# Minibinder design against a STAS/SEC14 domain-containing protein from Xanthomonadaceae

Target sequence: MYEPLPSADHIGAYRFTGTLDRADYDACIADVEARLQRHGRIGIYCELDGFTGLTLPALGRDLEYAWRNFGQYHRFARVAVVTTPGFVAGMTQFASHFLPNTEVKVFAPDARVMAQNWVTDFDPEQDSADAD

Starting binder sequence: QSILEAYFSRRGSLREARRAFAFYTSLARRIIERHIRSGSASAREIRAAERELARVEEEFERELRALQ

The two are predicted to dock like this:
């Protein structure tokens, strides 16, 4: 299940609970894309609450989207993931090694306010890699 | 605009691109395997996910060959 959360305009903030289906994935992507239309770089704040993964239709959509946008990940300045210690936290930290222009941090559930402050703390217009 | 060309303009390397892609596709395979083990997806859904993964892998290799 996908739930949008209140955030600054340059931050996509989301709660993911249980398994995400195709409609959940599409709704999340639509919000991300809308913010990218308004800002050169954005931050992503994710709360994982009993998150168990994707349905296979959602995975198929993710494969298409992620591949099409493989070269655009520099537009994500910061990513904060709030989750319990475990497999997802470890995979998130490992995956950050493949995002040379993106700062990725994992926070415990009791550090949500710190995560929100950290992910928001950049200038989407001055820190942009977009050079005219 | 080539997908890999955009990646390389941000100072990635061919080795780094291969590693990132392999990591991503390994996660996708683990998700498919979990659905198979749990019986939570139809055979049709499993085949469709496997075809999409294969398609993306083929496109990645095609892009690599085009860069020579």
């Amino acid at each position: 299940m996908y739930e949008p959360l209140p955030s600054a305009d340059h931050i996509g903030a989301y709660r993911f609970t249980g398994t995400l289906d195709r409609a959940d994935y599409d709704a999340c992507i639509a919000d991300v894309e809308a913010r990218l239309q308004r800002h050169g770089r954005i931050g992503i704040y994710c709360e994982l609450d009993g998150f168990t993964g994707l349905t296979l239709p959602a995975l198929g959509r993710d494969l298409e989207y992620a591949w099409r946008n493989f070269g655009q990940y520099h537009r994500f300045a910061r990513v904060a993931v709030v989750t319990t210690p475990g497999f997802v936290a470890g995979m998130t930290q490992f995956a950050s090694h493949f995002l040379p222009n993106t700062e990725v941090k994992v926070f415990a559930p009791d550090a949500r306010v710190m995560a929100q402050n950290w992910v928001t703390d950049f200038d989407p217009e001055q820190d942009s890699a977009d050079a005219d | 605009q080539s997908i890999l060309e955009a990646y390389f303009s941000r100072r990635g390397s061919l080795r780094e691109a291969r590693r990132a892609f392999a990591f991503y596709t390994s996660l996708a395979r683990r998700i498919i395997e979990r659905h198979i083990r749990s019986g939570s997806a139809s055979a049709r859904e499993i085949r469709a996910a496997e075809r999409e993964l294969a398609r993306v892998e083929e496109e990645f290799e095609r892009e690599l060959r085009a860069l020579q």

All structures and outcomes here come from computational prediction, and none has been tested experimentally.

## Valine at 4, asparagine at 32

The first candidate, with valine in place of the binder's Leu4 and asparagine in place of its Ile32, is strongly disfavored by the calculation. Leu4, in helix 1, lies against the target's Trp67 and Phe70, and Ile32, in helix 2, against target Leu59. The candidate cannot be placed reliably, perhaps because both hydrophobic contacts weaken at once. The starting binder remains the working design.

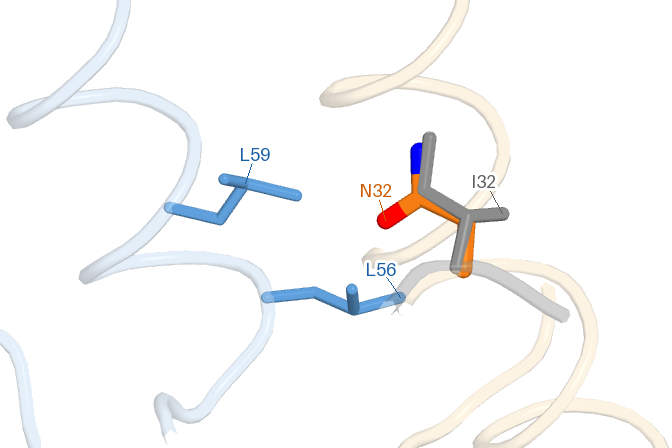
Asparagine in place of Ile32 near target Leu56 and Leu59, laid onto the earlier pose (old side chain gray, new orange, target blue). Dashes in these pictures mark polar contacts in a single prediction; the text goes by what most predictions agree on, which may be fewer bonds.

## Isoleucine at 24

Isoleucine in place of Tyr24 is predicted to impair binding. From helix 2, the tyrosine hydrogen-bonds to the target's Asp62 and to the backbone of Asp62 and Leu63, and rests on Leu63 and Ala66. Isoleucine touches target Phe70 instead and has no polar group, so the lost hydrogen bonds are a likely cause.

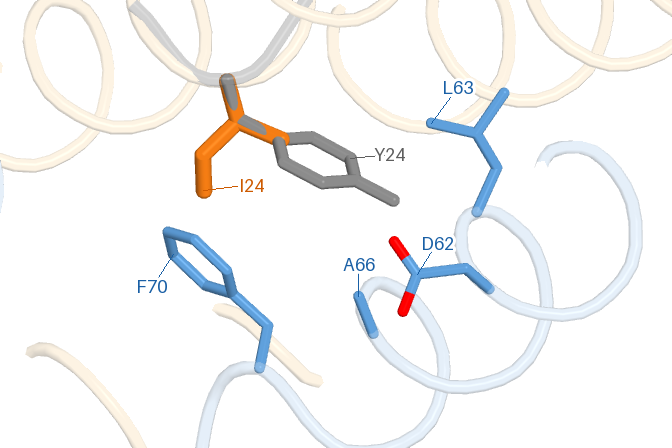
Isoleucine in place of Tyr24, with target Asp62, Leu63, Ala66 and Phe70.

## Lysine at 19, leucine at 30

With lysine in place of Arg19 and leucine in place of Arg30, computed binding is essentially unchanged. Lysine covers the target's Phe98 as arginine does, and position 30 gives up only a glancing contact with target Phe87 and Met91. Neither substitution is kept.

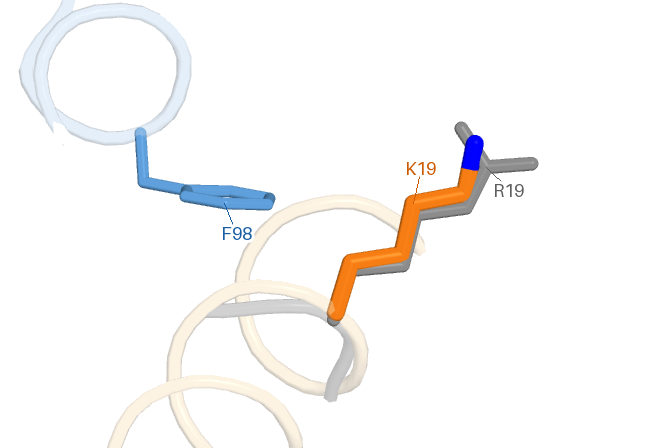
Lysine in place of Arg19, beside target Phe98.

## Leucine at 23, phenylalanine at 55, isoleucine at 63

Leucine in place of Phe23, phenylalanine in place of Arg55 and isoleucine in place of Glu63 bring a large predicted loss. Phe23 spans the target's Met91, Phe94, Ala95 and Phe98, whereas the smaller leucine meets only Gly90. In helix 3, position 55 stays peripheral and position 63 stays on target Trp67. The binder seems to shift as a whole, since its Ile3 and Ala6 also lose their contacts.

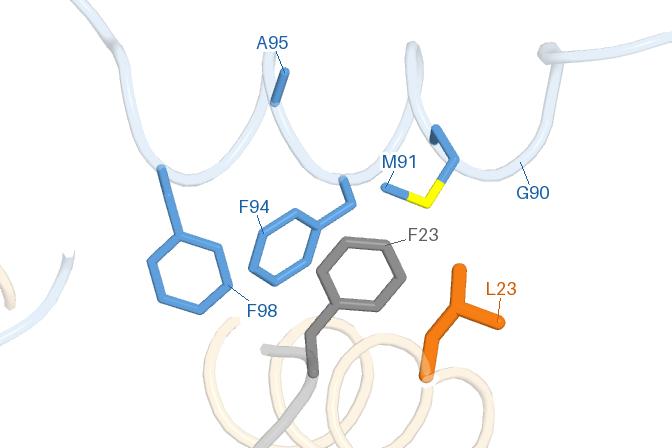
Leucine in place of Phe23, with target Gly90, Met91, Phe94, Ala95 and Phe98.

## Asparagine at 10, leucine at 20

Asparagine in place of Arg10 and leucine in place of Ala20 are predicted to improve binding. Asn10 keeps the hydrogen bond to the target's His74, lets go of Ala129 and adds a backbone hydrogen bond to Asn101. Where alanine reaches only target Phe98, leucine bridges Phe98 and Phe70, and the binder's Ala17 and Phe21 now meet Phe70 too. Fuller packing between these rings may help, though the substitutions are not tested apart. Both enter the working design.

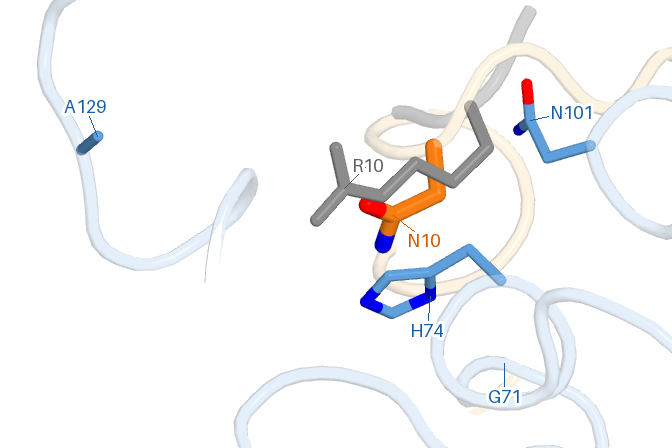
Asparagine in place of Arg10, with target Gly71, His74, Asn101 and Ala129.

## Arginine at 3, glutamate at 4, aspartate at 45

Computed binding goes down sharply with arginine in place of Ile3, glutamate in place of Leu4 and aspartate in place of Glu45. Ile3 and Leu4 cover the target's Trp67, and Leu4 also Phe70, but neither charged replacement holds a contact. Asp45 still sits on target Leu56 and Pro57, which points to the lost hydrophobic packing in helix 1.

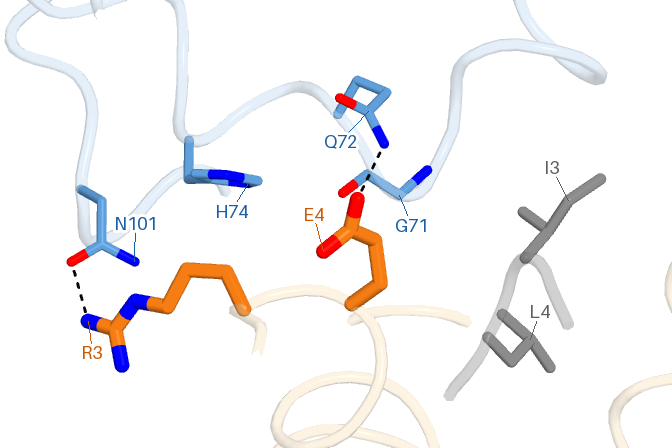
Arginine and glutamate in place of Ile3 and Leu4, with target Gly71, Gln72, His74 and Asn101 and the old binder laid onto the new pose.

## Valine at 7, isoleucine at 19, methionine at 59

A candidate with valine in place of Tyr7, isoleucine in place of Arg19 and methionine in place of Glu59 ranks much lower. Tyrosine lies on the target's Phe70 and Gly71, while valine only grazes Phe70. Ile19 stays on target Phe98, and Met59 stays on Trp67 but loses glutamate's hydrogen bond to it. Either the missing ring or the missing bond could contribute.

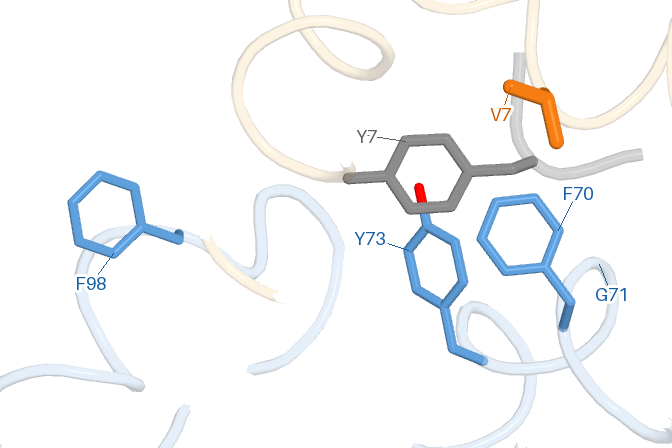
Valine in place of Tyr7, with target Phe70, Gly71, Tyr73 and Phe98.

## Tyrosine at 19, glutamate at 20 and 30

Tyrosine in place of Arg19, with glutamate in place of both Leu20 and Arg30, is disfavored by the calculation. Tyr19 only brushes the target's Phe98, and Glu30 loses arginine's contact with Phe87. Glu20 still sits between target Phe70 and Phe98, probably a costly place for a charge. The binder's Asn10 also trades its hydrogen bonds to His74 and Asn101 for one to the Gly71 backbone.

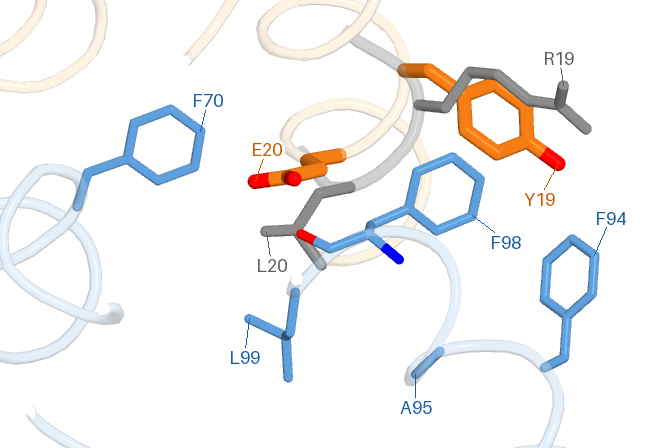
Glutamate in place of Leu20 and tyrosine in place of Arg19, with target Phe70, Phe94, Ala95, Phe98 and Leu99.

## Proline at 16, leucine at 23, aspartate at 30

Proline in place of Glu16, leucine in place of Phe23 and aspartate in place of Arg30 give a predicted loss. This time Leu23 keeps the contacts with the target's Met91, Phe94 and Ala95, and position 16 remains marginal. Asp30 leaves target Phe87, and the binder's Asn10 loses its bond to Asn101. Proline may also strain helix 2, but the contacts single out no cause.

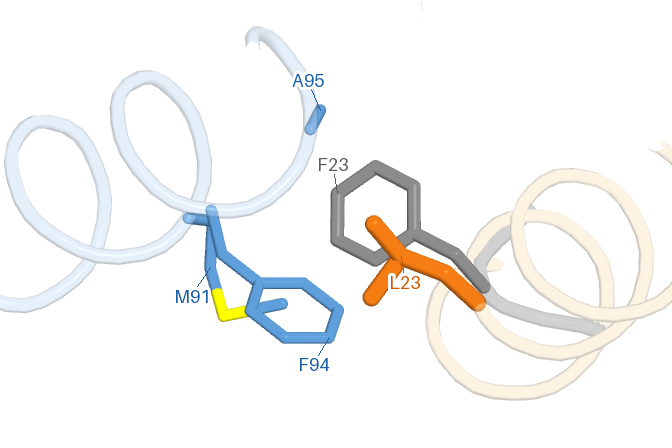
Leucine in place of Phe23, against target Met91, Phe94 and Ala95.

## Tyrosine at 35

Tyrosine in place of His35 ranks about level with the working design. Both rings, late in helix 2, hydrogen-bond to the backbone of the target's Leu54 and lean on Leu56, so they appear interchangeable. His35 stays.

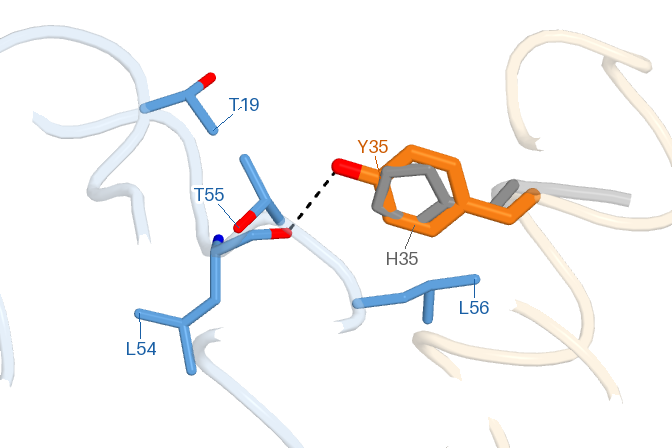
Tyrosine in place of His35, with target Thr19, Leu54, Thr55 and Leu56.

## Leucine at 3, isoleucine at 63

Leucine in place of Ile3 and isoleucine in place of Glu63 are predicted to impair binding severely. Position 63 still touches the target's Trp67, but position 3 no longer does, and the binder's Asn10 detaches from His74 and Asn101. Helix 1 appears to loosen, though which substitution causes this is unclear.

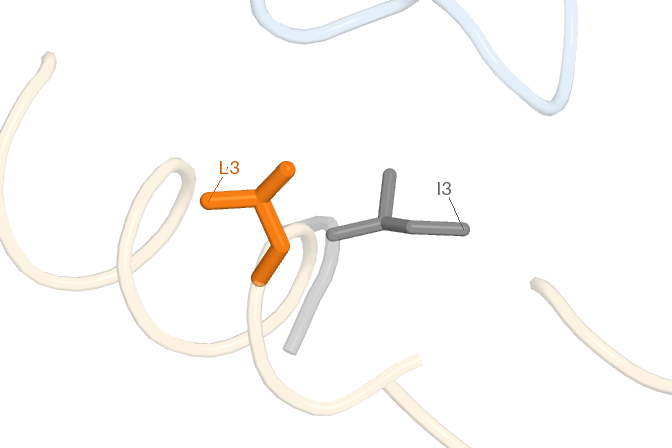
Leucine in place of Ile3, with the old binder laid onto the new pose and no target residue near enough to draw.

## Phenylalanine at 7, lysine at 19

Phenylalanine in place of Tyr7 and lysine in place of Arg19 leave computed binding about where it is. Phe7 retains the target's Phe70 and Gly71 and adds Pro100, suggesting that the tyrosine hydroxyl is dispensable. Lys19 again matches arginine on target Phe98. The pair is not adopted.

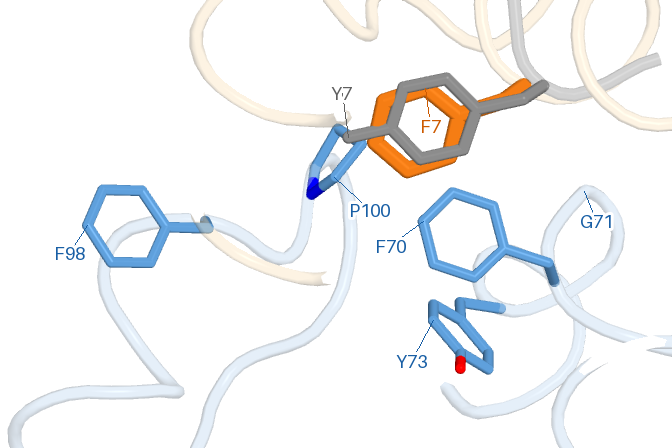
Phenylalanine in place of Tyr7, with target Phe70, Gly71, Tyr73, Phe98 and Pro100.

## Tyrosine at 4, serine at 11

With tyrosine in place of Leu4 and serine in place of Arg11, the candidate ranks far lower. Tyrosine fails to take over leucine's seat on the target's Trp67 and Phe70, and the binder's Asn10 loses its hydrogen bonds. Arg11, in a loop, has only faint contacts with target Pro100 and Asn101 to lose, so poor fit at position 4 is the likelier cause.

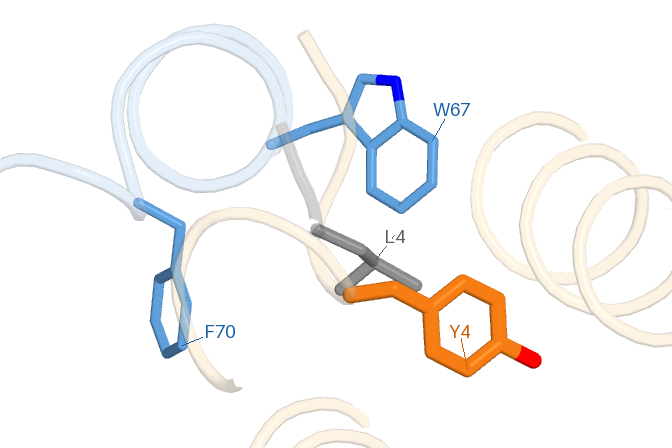
Tyrosine in place of Leu4, with target Trp67 and Phe70.

## Isoleucine at 7

Isoleucine in place of Tyr7 is a large predicted loss. It keeps the target's Phe70 but not Gly71, and the binder's Ala17 comes off Phe70. This lone substitution suggests that hydrophobicity is not enough here: a flat ring can lie close against a glycine, as a branched side chain may not.

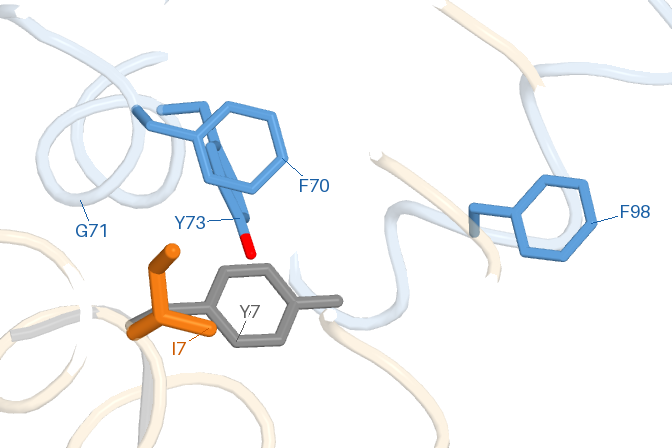
Isoleucine in place of Tyr7, with target Phe70, Gly71, Tyr73 and Phe98.

## Isoleucine at 20, methionine at 45, arginine at 53

The calculation strongly disfavors isoleucine in place of Leu20, methionine in place of Glu45 and arginine in place of Leu53. The original residues cover, respectively, the target's Phe70 and Phe98, Leu56 and Pro57, and Leu63. No dependable pose emerges, so the cause is uncertain, though a charge against target Leu63 is a plausible liability.

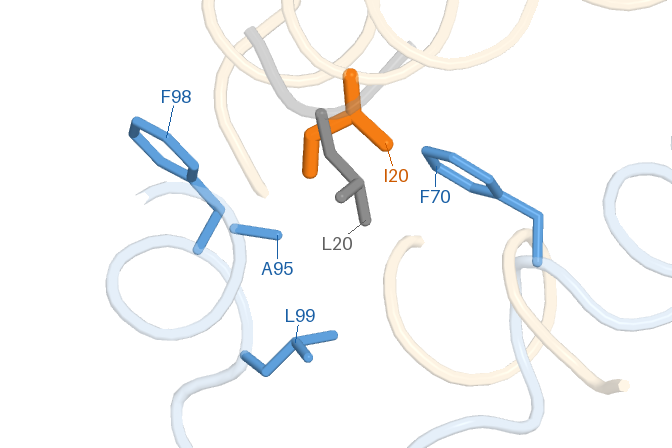
Isoleucine in place of Leu20, laid onto the earlier pose, with target Phe70, Ala95, Phe98 and Leu99.

## Histidine at 24

Computed binding goes up with histidine in place of Tyr24. In the current working design, unlike the starting one, the tyrosine has no stable contact with the target. Histidine restores a hydrogen bond to target Asp62, and the binder's Tyr7 gains one to the Phe98 backbone. The smaller polar ring probably suits this pose better, and His24 joins the working design.

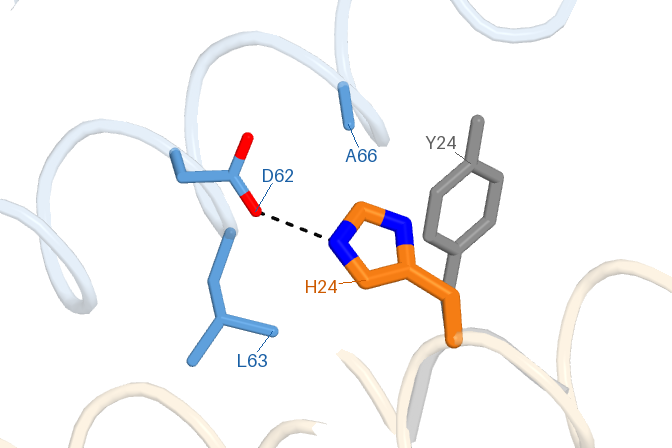
Histidine in place of Tyr24, with target Asp62, Leu63 and Ala66.

## Phenylalanine at 17

Phenylalanine in place of Ala17 ranks lower. The ring adds the target's Trp67 to alanine's contact with Phe70, but the binder's Leu4 loses both of those residues and its Ala6 leaves Gly71. The extra bulk on helix 2 seems to crowd helix 1 out.

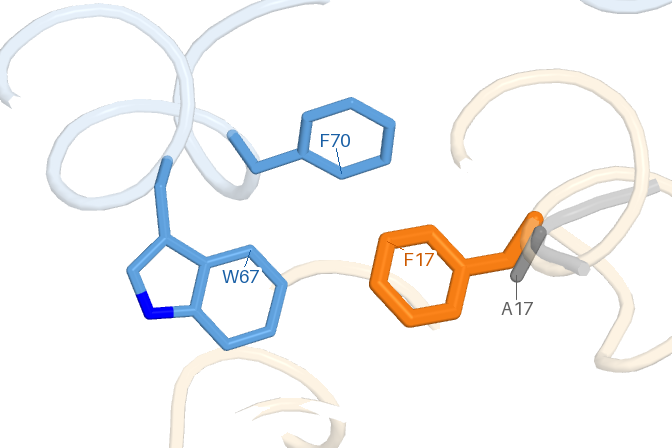
Phenylalanine in place of Ala17, against target Trp67 and Phe70.

## Proline at 3, phenylalanine at 7, aspartate at 45

Proline in place of Ile3, phenylalanine in place of Tyr7 and aspartate in place of Glu45 yield a predicted gain. Proline, often tolerated in a helix's first turn, keeps the target's Trp67 but not Phe70. Phe7 gives up the hydrogen bond to the Phe98 backbone and lies on Gly71 as well as Phe70, while Asp45 preserves the contacts with Leu56 and Pro57. The binder's Phe23 gains Phe98, but its Ala6 loses Gly71 and its Asn10 loses Asn101. These trades do not clearly explain the result, and all three substitutions are carried forward.

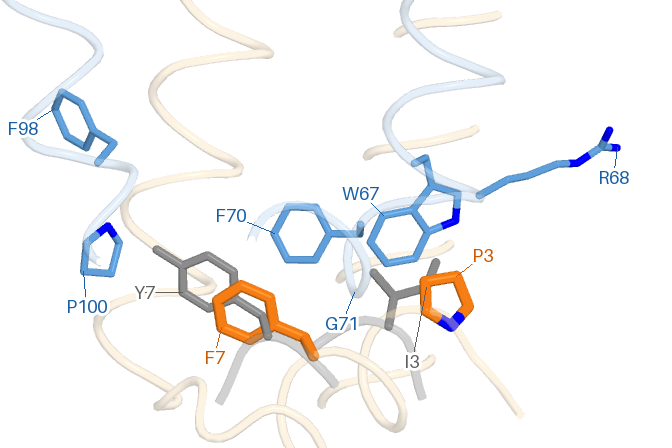
Proline in place of Ile3 and phenylalanine in place of Tyr7, with target Trp67, Arg68, Phe70, Gly71, Phe98 and Pro100.

## The final design and what the target wants

The best design carries Pro3, Phe7, Asn10, Leu20, His24 and Asp45. It ranks far higher than the starting binder, with a confidently predicted interface.

Final sequence: QSPLEAFFSNRGSLREARRLFAFHTSLARRIIERHIRSGSASARDIRAAERELARVEEEFERELRALQ

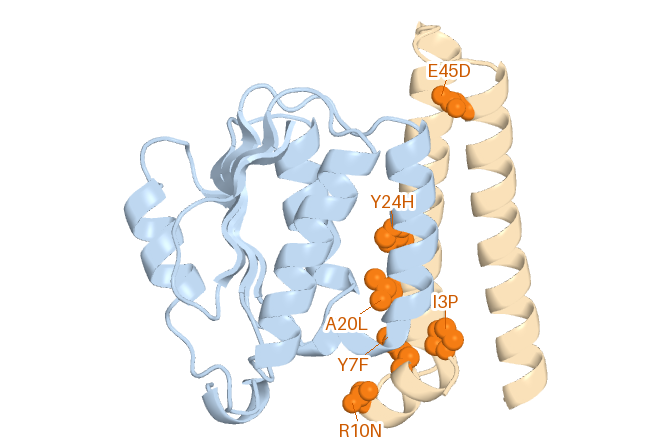
The whole final complex, with the target pale blue, the binder pale orange and side chains that differ from the start as orange spheres.

The predictions favor close hydrophobic packing around the target's Trp67, Phe70 and Phe98. On the binder, that means leucine at 4, an aromatic ring at 7, a small residue at 17 and leucine at 20, with Phe21 alongside and Phe23 across target Met91, Phe94, Ala95 and Phe98. A second patch, the target's Leu56, Leu59 and Leu63, is covered by the binder's Ala28, Ile31, Ile32, Ile46, Ala49, Leu53 and Val56.

The favored polar side chains have hydrogen-bond partners on the target: Asn10 with His74, His24 with Asp62 and Tyr73, histidine or tyrosine at 35 with the Leu54 backbone, and Glu59 with Trp67.

The predictions argue against isoleucine at binder positions 7 and 24 and against bulk at 17. Less certainly, because the substitutions come in groups, they also disfavor replacing Leu4, Phe23 or Glu63, and placing charges at 3, 20 or 53.